# A nanobody against ribosomal protein uS17, swap by swap

How can a binder grip a surface that mixes charged side chains, small greasy patches and exposed strand backbone? Burying a charge costs water contacts, and pairing with a strand demands precise geometry. This is the problem posed by bacterial uS17, a protein of the small ribosomal subunit.

Target sequence: MSETTVERGTRKVRKGTVVSKSGDKSITVRVERRLLHPIYGKVVKTSKKFHAHDEANVAKVGDTVTIMETRPLSKTKRWRLVSVEEK

Starting nanobody: EVQLVESGGGLVQPGGSLRLSCAASGSISNILYKAWYRQAPGKGRELVAGILAIGATEYADSVKGRFTISRDNAKNTLYLQMNSLRPEDTAVYYCAFEILDEESLTALAYWGQGTLVTVSS

In silico complex, binder last:
């Protein structure tokens, strides 16, 4: 049988902006979210910072990047750099 | 639709080599990760080697130094060079491409049908 199967993964993916580098191969990525304020009924932007590993050491502050969770093992979960968007 | 077709499996003696190929067809965008997994009879599927879109590679400890993952982005082809093969490498080897699912913000995995590798005297 030569059929390709498709499975939804459980590994989360986020896009954001590199806001800092910490040591070698470590980046901090800000990911924005939009929320509807429950009282005022208008859109509010919030952000969350993620720490990710950049093995190739290619990301720079200001880059738009995609990060992905590592495999869910007994270790602590980590994020890793998957791609850098070019302009 | 994406289709993945593995090839290159077969019967080989211990110490031998094989090169697996995985050809991807269809229009593919937002590929995050390409990998080879294997599943021996009665065992779960395990990661053998993977390559991230940015180019960084990963290897299971059991194959480091013996297996090499590589890709040809122009041909949408993923490779696994397997050297110094051992009987414990006997398994069905699966190619997987993971792409971004924008709706769920998770990876969506496409799996090939698998190619059998048997390492036996």
């Amino acid at each position: 049988m030569s059929e390709t199967t498709v499975e939804r993964g459980t590994r989360k993916v986020r896009k954001g902006t590199v806001v800092s580098k910490s040591g070698d191969k470590s980046i901090t990525v800000r990911v924005e979210r939009r929320l509807l304020h429950p009282i005022y009924g208008k859109v509010v932007k919030t952000s969350k910072k993620f720490h990710a590993h950049d093995e190739a050491n290619v990301a720079k502050v200001g880059d738009t990047v995609t990060i992905m969770e590592t495999r869910p093992l007994s270790k602590t979960k980590r994020w890793r750099l998957v791609s850098v968007e070019e302009k | 639709e994406v289709q993945l077709v593995e090839s290159g499996g077969g019967l080989v003696q211990p110490g031998g080599s094989l090169r697996l190929s995985c050809a991807a067809s269809g229009s593919i965008s937002n590929i995050l990760y390409k990998a080879w997994y294997r599943q021996a009879p009665g065992k779960g599927r395990e990661l053998v080697a993977g390559i991230l879109a940015i180019g960084a590679t990963e290897y299971a400890d059991s194959v480091k130094g013996r297996f090499t993952i590589s890709r040809d982005n122009a041909k949408n082809t993923l490779y696994l060079q397997m050297n110094s093969l051992r009987p414990e490498d006997t398994a069905v080897y699966y190619c997987a491409f993971e792409i971004l699912d924008e709706e769920s913000l998770t990876a969506l995995a496409y799996w090939g049908q698998g190619t059998l590798v048997t390492v036996s005297s």

Numbering runs sequentially along each chain, rather than by an antibody scheme. Every structure and binding outcome here is computed, with nothing measured. Each trial makes swaps in the nanobody and is compared with the parent, the best design so far. Swaps carry forward only where stated.

## L32M + E58Q

Q: What do L32M in CDR1 and E58Q in CDR2 do?

A: They are predicted to weaken binding. Met32 trades target Met68 for Thr66, and Gln58 offers only a hydrogen bond where glutamate formed a salt bridge with target Arg80. Losing the charge may matter, though neither swap is isolated.

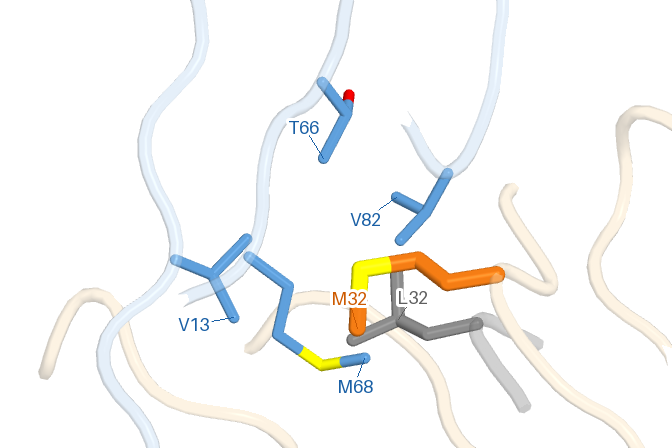
L32M beside target Val13, Thr66, Met68 and Val82, with the old side chain gray, the new one orange and target residues blue. Here and below, any dashes link polar atoms that lie close in one sampled model; the text counts only contacts that most of the models share.

## Y33F + L108Y

Q: How does Y33F + L108Y compare?

A: The score is essentially unchanged. Phe33 still lies against target Arg11 and Met68, suggesting the hydroxyl is dispensable. In CDR3, Tyr108 keeps target Arg8 but leaves Val6, while new hydrogen bonds to target Thr10 may compensate.

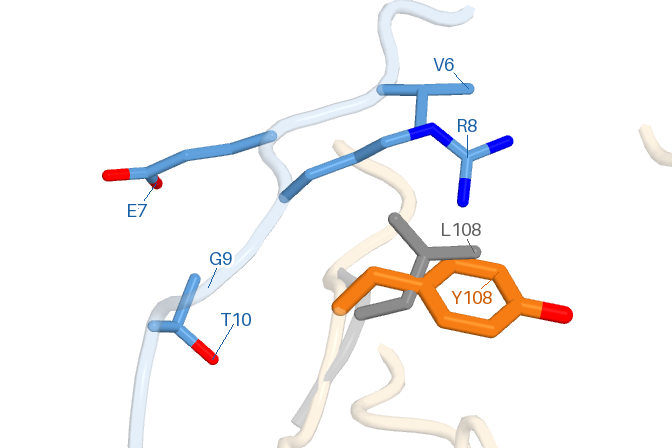
L108Y near target Val6, Arg8 and Thr10.

## A107W + A109N

Q: What follows from A107W + A109N in CDR3?

A: The pair is predicted to be severely damaging, leaving no reliable pose. Both alanines pair through their backbone, Ala107 with target Gly9 and Arg11, and Ala109 with target Glu7. Larger side chains may obstruct this close approach.

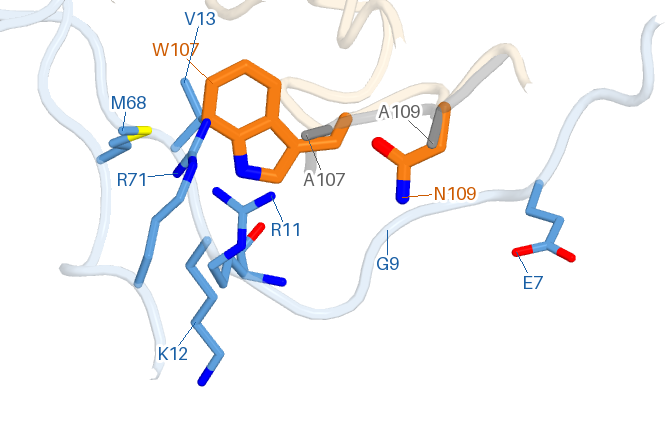
A107W + A109N near target Glu7, Gly9 and Arg11.

## Y33I + L105F

Q: What about Y33I + L105F?

A: This is predicted to be tolerated, without gain. Ile33 retains target Met68 but loses Arg11. In CDR3, Phe105 preserves the backbone hydrogen bonds to target Val13 and Arg14, and nanobody Arg45 gains a salt bridge with target Glu7.

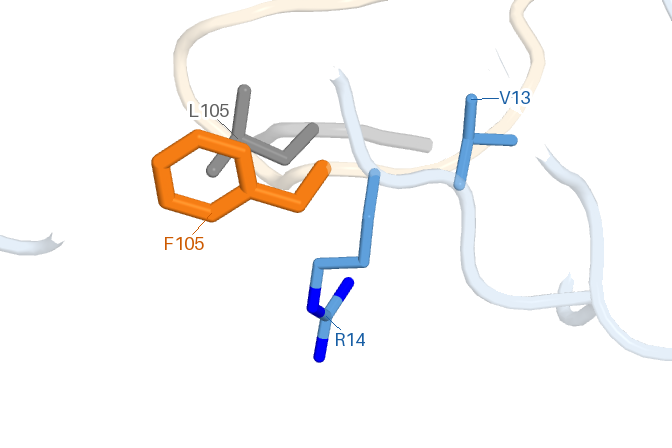
L105F beside target Val13 and Arg14.

## I54L

Q: What does I54L do in CDR2?

A: It is expected to hurt. Leu54 trades target Val58 for Leu81 and loses isoleucine's backbone pairing with target Val82. Side chains branched at the beta carbon favor extended backbone, which may be what leucine lacks.

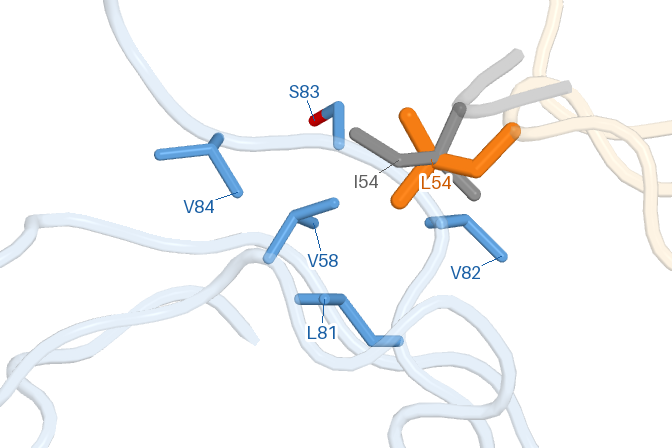
I54L among target Val58, Leu81, Val82 and Ser83.

## L32Y + A107D

Q: How does L32Y + A107D fare?

A: It is far inferior by the score, and the complex cannot be modelled with confidence. Tyrosine may crowd Leu32's patch of target Val13, Met68 and Val82, or aspartate may disrupt the backbone pairing at nanobody position 107.

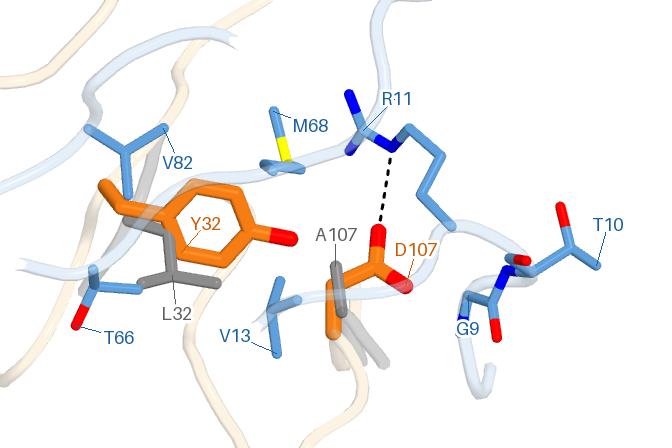
A107D + L32Y near target Gly9, Arg11, Val13 and Met68.

## E98S + L105Y

Q: What happens with E98S + L105Y in CDR3?

A: Predicted binding weakens sharply, with no dependable placement. Serine cannot replace Glu98's salt bridge to target Arg11. Since a ring at 105 is tolerated in the Y33I + L105F trial, the lost charge is the likelier cause.

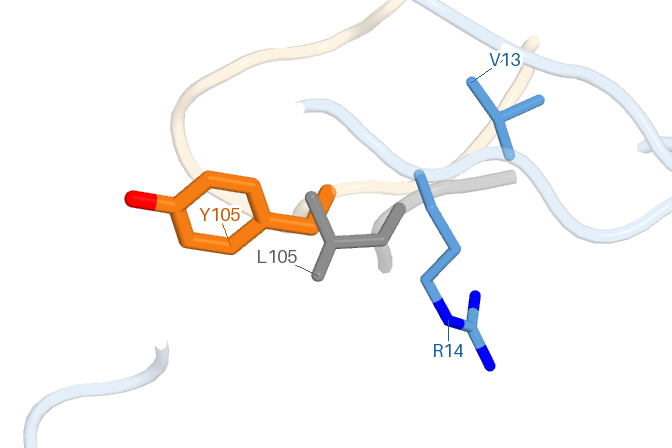
L105Y beside target Val13 and Arg14.

## L100V + T106L

Q: How does CDR3 respond to L100V + T106L?

A: The score holds about level. Val100 still reaches target Val13, and Leu106 meets target Arg8 and Lys12 where threonine met Arg11. Both positions appear somewhat adaptable.

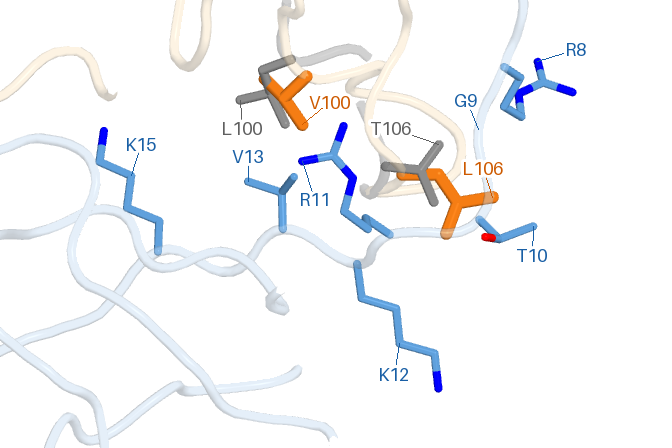
T106L + L100V near target Arg8, Arg11, Lys12 and Val13.

## L32Q + E98Y

Q: What comes of L32Q + E98Y?

A: It is expected to hurt badly, and no convincing pose emerges. Gln32 brings a polar amide to a greasy patch, while Tyr98 removes a negative partner for target Arg11. Either could be responsible.

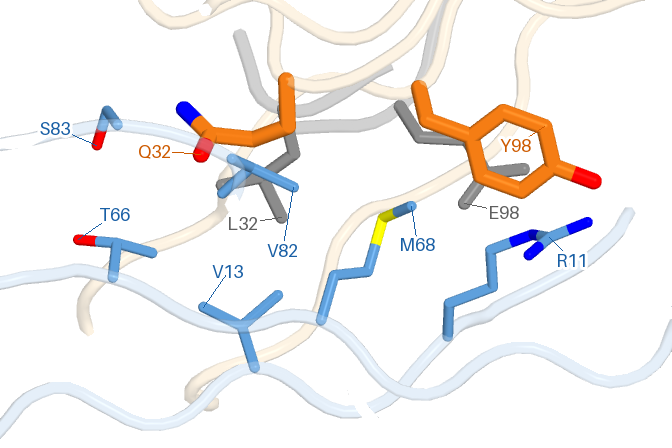
L32Q + E98Y near target Arg11, Val13, Met68 and Val82.

## L105I + Y110S

Q: Where does L105I + Y110S land?

A: It is inferior by the score. Ile105 keeps its backbone pairing with target Val13 but loses the bond to Arg14. Ser110, at the end of CDR3, gives up tyrosine's packing against target Thr4 and Val6. Nanobody Asp101 also loses its salt bridge to target Arg8.

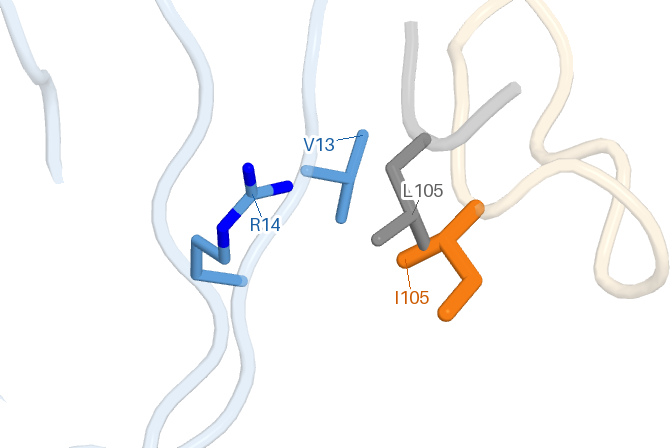
L105I beside target Val13 and Arg14.

## I54V + L105M

Q: What is the effect of I54V + L105M?

A: The pair is predicted to strengthen binding and becomes the parent. Val54 touches less of the target but keeps the backbone pairing with Val82, consistent with a preference for beta branching. Flexible Met105 stays paired with target Val13 and adds side-chain packing against Val13 and Arg14. Their shares of the gain are unknown.

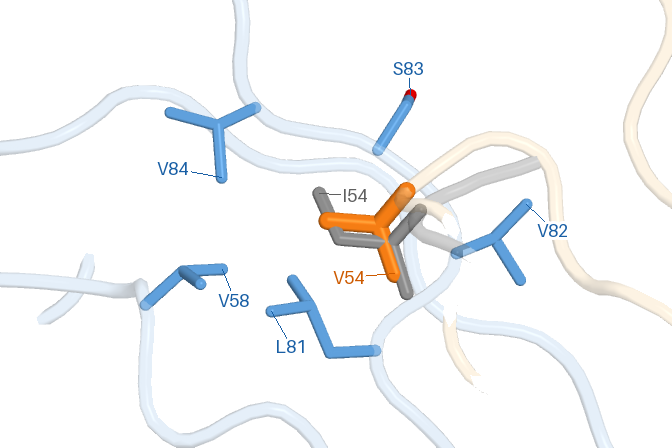
I54V near target Val58, Val82 and Ser83.

## A53N + V54K

Q: How does CDR2 take A53N + V54K?

A: The swaps are predicted to be very damaging. Asn53 only grazes target Val82, on which alanine rested. Lys54 loses the backbone pairing with that valine and merely brushes target Val84 and Glu86, suggesting the loop loses its anchor.

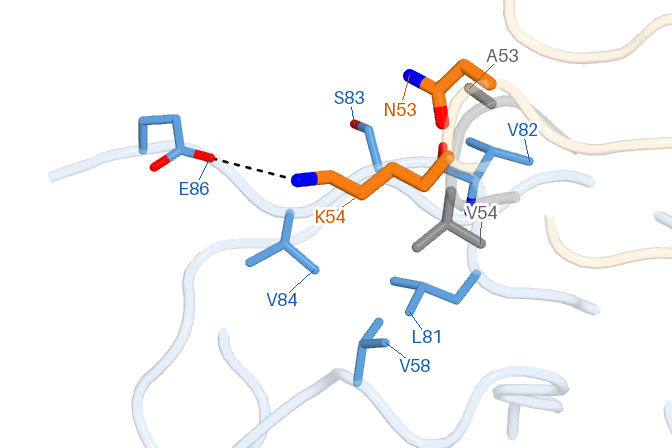
V54K + A53N near target Val82, Ser83, Val84 and Glu86.

## Y33E + K34Q

Q: What does Y33E + K34Q do in CDR1?

A: It is predicted to be advantageous, and both swaps carry forward. Tyr33 rested on target Met68, whereas Glu33 forms salt bridges with target Arg11, Arg71 and Arg80. Nanobody position 34 makes no lasting contact either way, but removing its positive charge may also suit this basic surface.

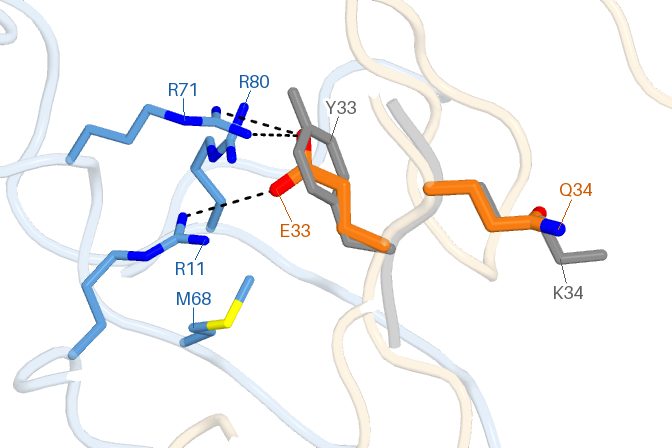
Y33E + K34Q near target Arg11, Met68, Arg71 and Arg80.

## L108H + Y110A

Q: What results from L108H + Y110A?

A: The design scores about the same as the parent. His108 moves from target Val6 and Arg8 to Thr10, and Ala110 lets go of target Thr4 and Val6. The contacts do not explain why these losses cost so little.

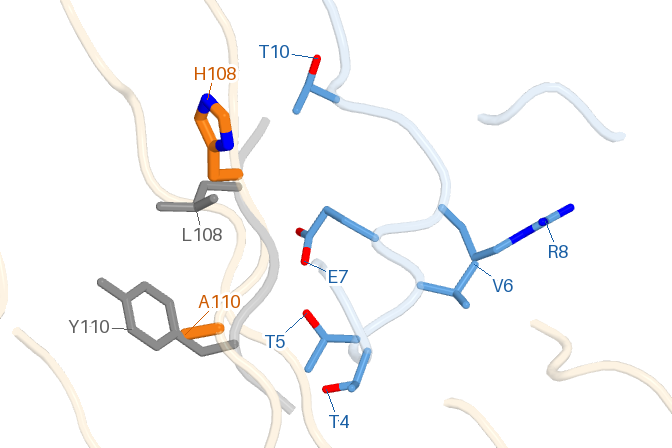
L108H + Y110A near target Thr4, Val6, Arg8 and Thr10.

## A56K + M105F

Q: How does A56K + M105F perform?

A: It is predicted to weaken binding greatly. In CDR2, Lys56 touches target Glu55, as alanine did, without forming a salt bridge. Phe105 keeps backbone pairing with target Val13 but loses the packing. Phenylalanine's earlier tolerance casts suspicion on the added positive charge, though the parent differs.

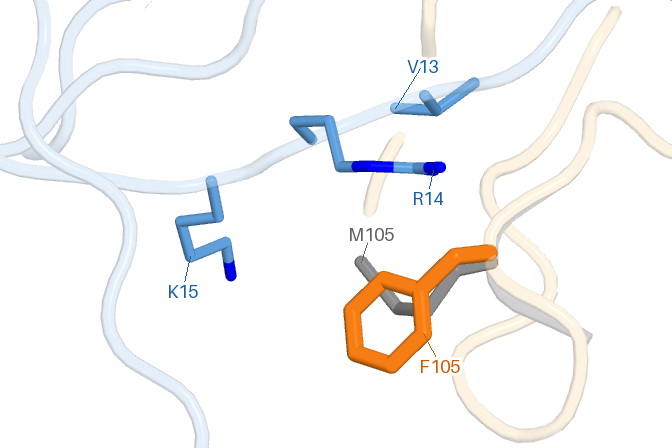
M105F beside target Val13, Arg14 and Lys15.

## L108V

Q: What does L108V do alone?

A: It is superior by the score and joins the parent. Val108 keeps target Arg8 and releases Val6. Nearby, nanobody Met105 gains target Arg14 and Lys15, and nanobody Thr106 shifts from target Arg11 to Gly9. The smaller, beta-branched residue may let CDR3 settle more comfortably.

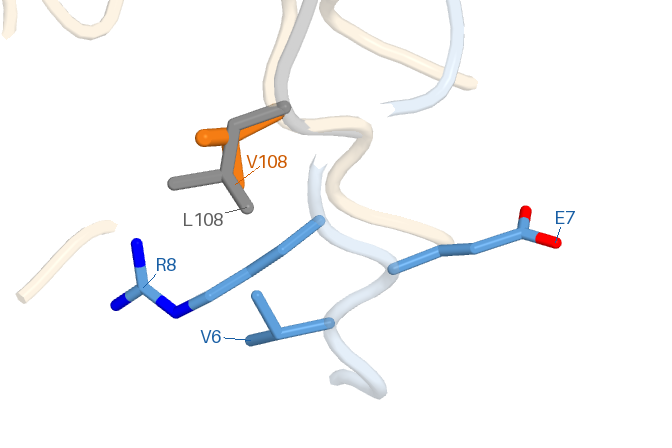
L108V beside target Val6, Glu7 and Arg8.

## L32T + A56G

Q: What about L32T + A56G?

A: This is expected to hurt. Thr32 keeps target Met68 and Val82 but falls short of Val13, and Gly56 scarcely reaches target Glu55. Both remove nonpolar surface, which plausibly loosens the fit.

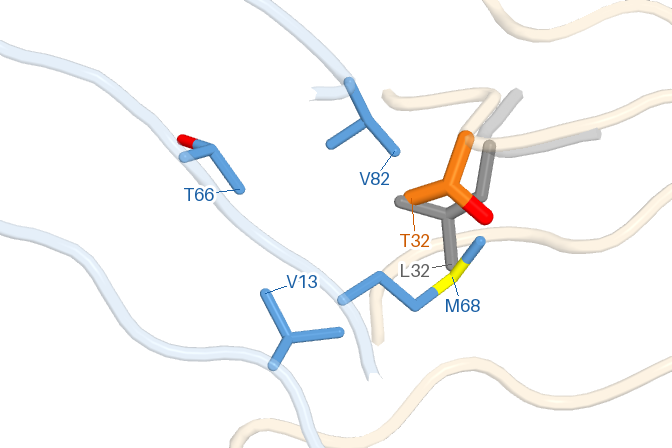
L32T among target Val13, Thr66, Met68 and Val82.

## D101Y + Y110F

Q: How does D101Y + Y110F compare?

A: Binding is predicted to weaken. Tyr101 finds no stable partner where aspartate skimmed target Arg8, and Phe110 loses target Thr4 and Val6. Ala110 loses those too in a tolerated trial, so the missing negative charge may contribute.

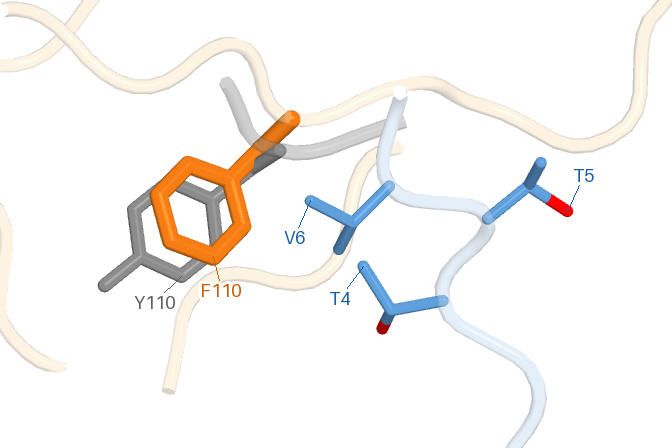
Y110F beside target Thr4, Thr5 and Val6.

## A53K

Q: What does A53K do alone?

A: It is predicted to be tolerated, with no real gain. Lys53 keeps alanine's contact with target Val82 and adds Ser83, so this position apparently has room for a long side chain.

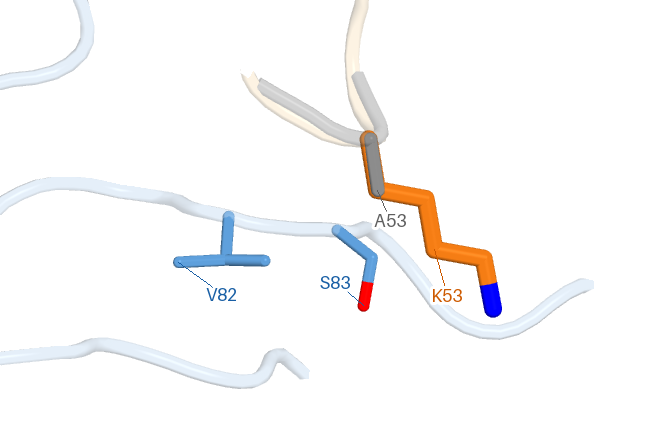
A53K beside target Val82 and Ser83.

## The resulting design

The best design carries Y33E + K34Q + I54V + L105M + L108V. It is far superior to the start by the score, with a moderately confident predicted interface.

Final sequence: EVQLVESGGGLVQPGGSLRLSCAASGSISNILEQAWYRQAPGKGRELVAGILAVGATEYADSVKGRFTISRDNAKNTLYLQMNSLRPEDTAVYYCAFEILDEESMTAVAYWGQGTLVTVSS

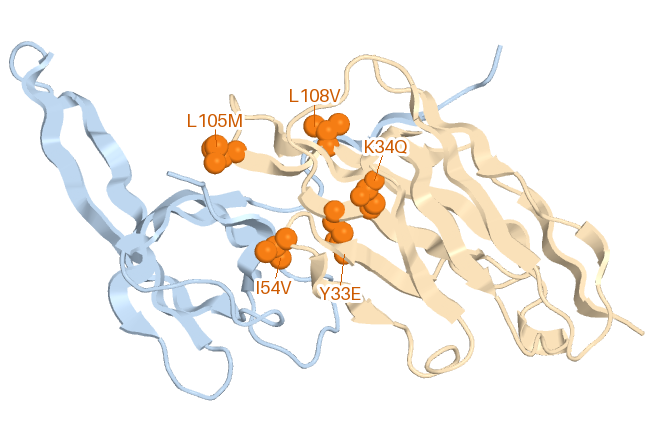
The final complex, with the target pale blue, the nanobody pale orange and changed side chains as orange spheres.

## What uS17 wants from a binder

The predictions favor backbone pairing. Nanobody residues 105, 107, 109 and 111 follow the target from Val13 back to Thr5, while Val54 pairs with target Val82. Small alanines at 107 and 109, valine at 54 and 108, and methionine at 105 suit this arrangement.

They also favor acids facing the target's arginines: Glu33 toward Arg11 and Arg71, Glu58 toward Arg71 and Arg80, and Glu98 toward Arg11. Nanobody Leu32 covers the greasy patch of target Val13, Met68 and Val82, and nanobody Tyr110 covers target Thr4 and Val6, though it appears less essential.

The predictions argue against leucine at 54 and, less certainly because those swaps come in pairs, against removing the acid at 58 or 98, replacing Leu32, enlarging 107 or 109, and placing lysine at 54 or 56.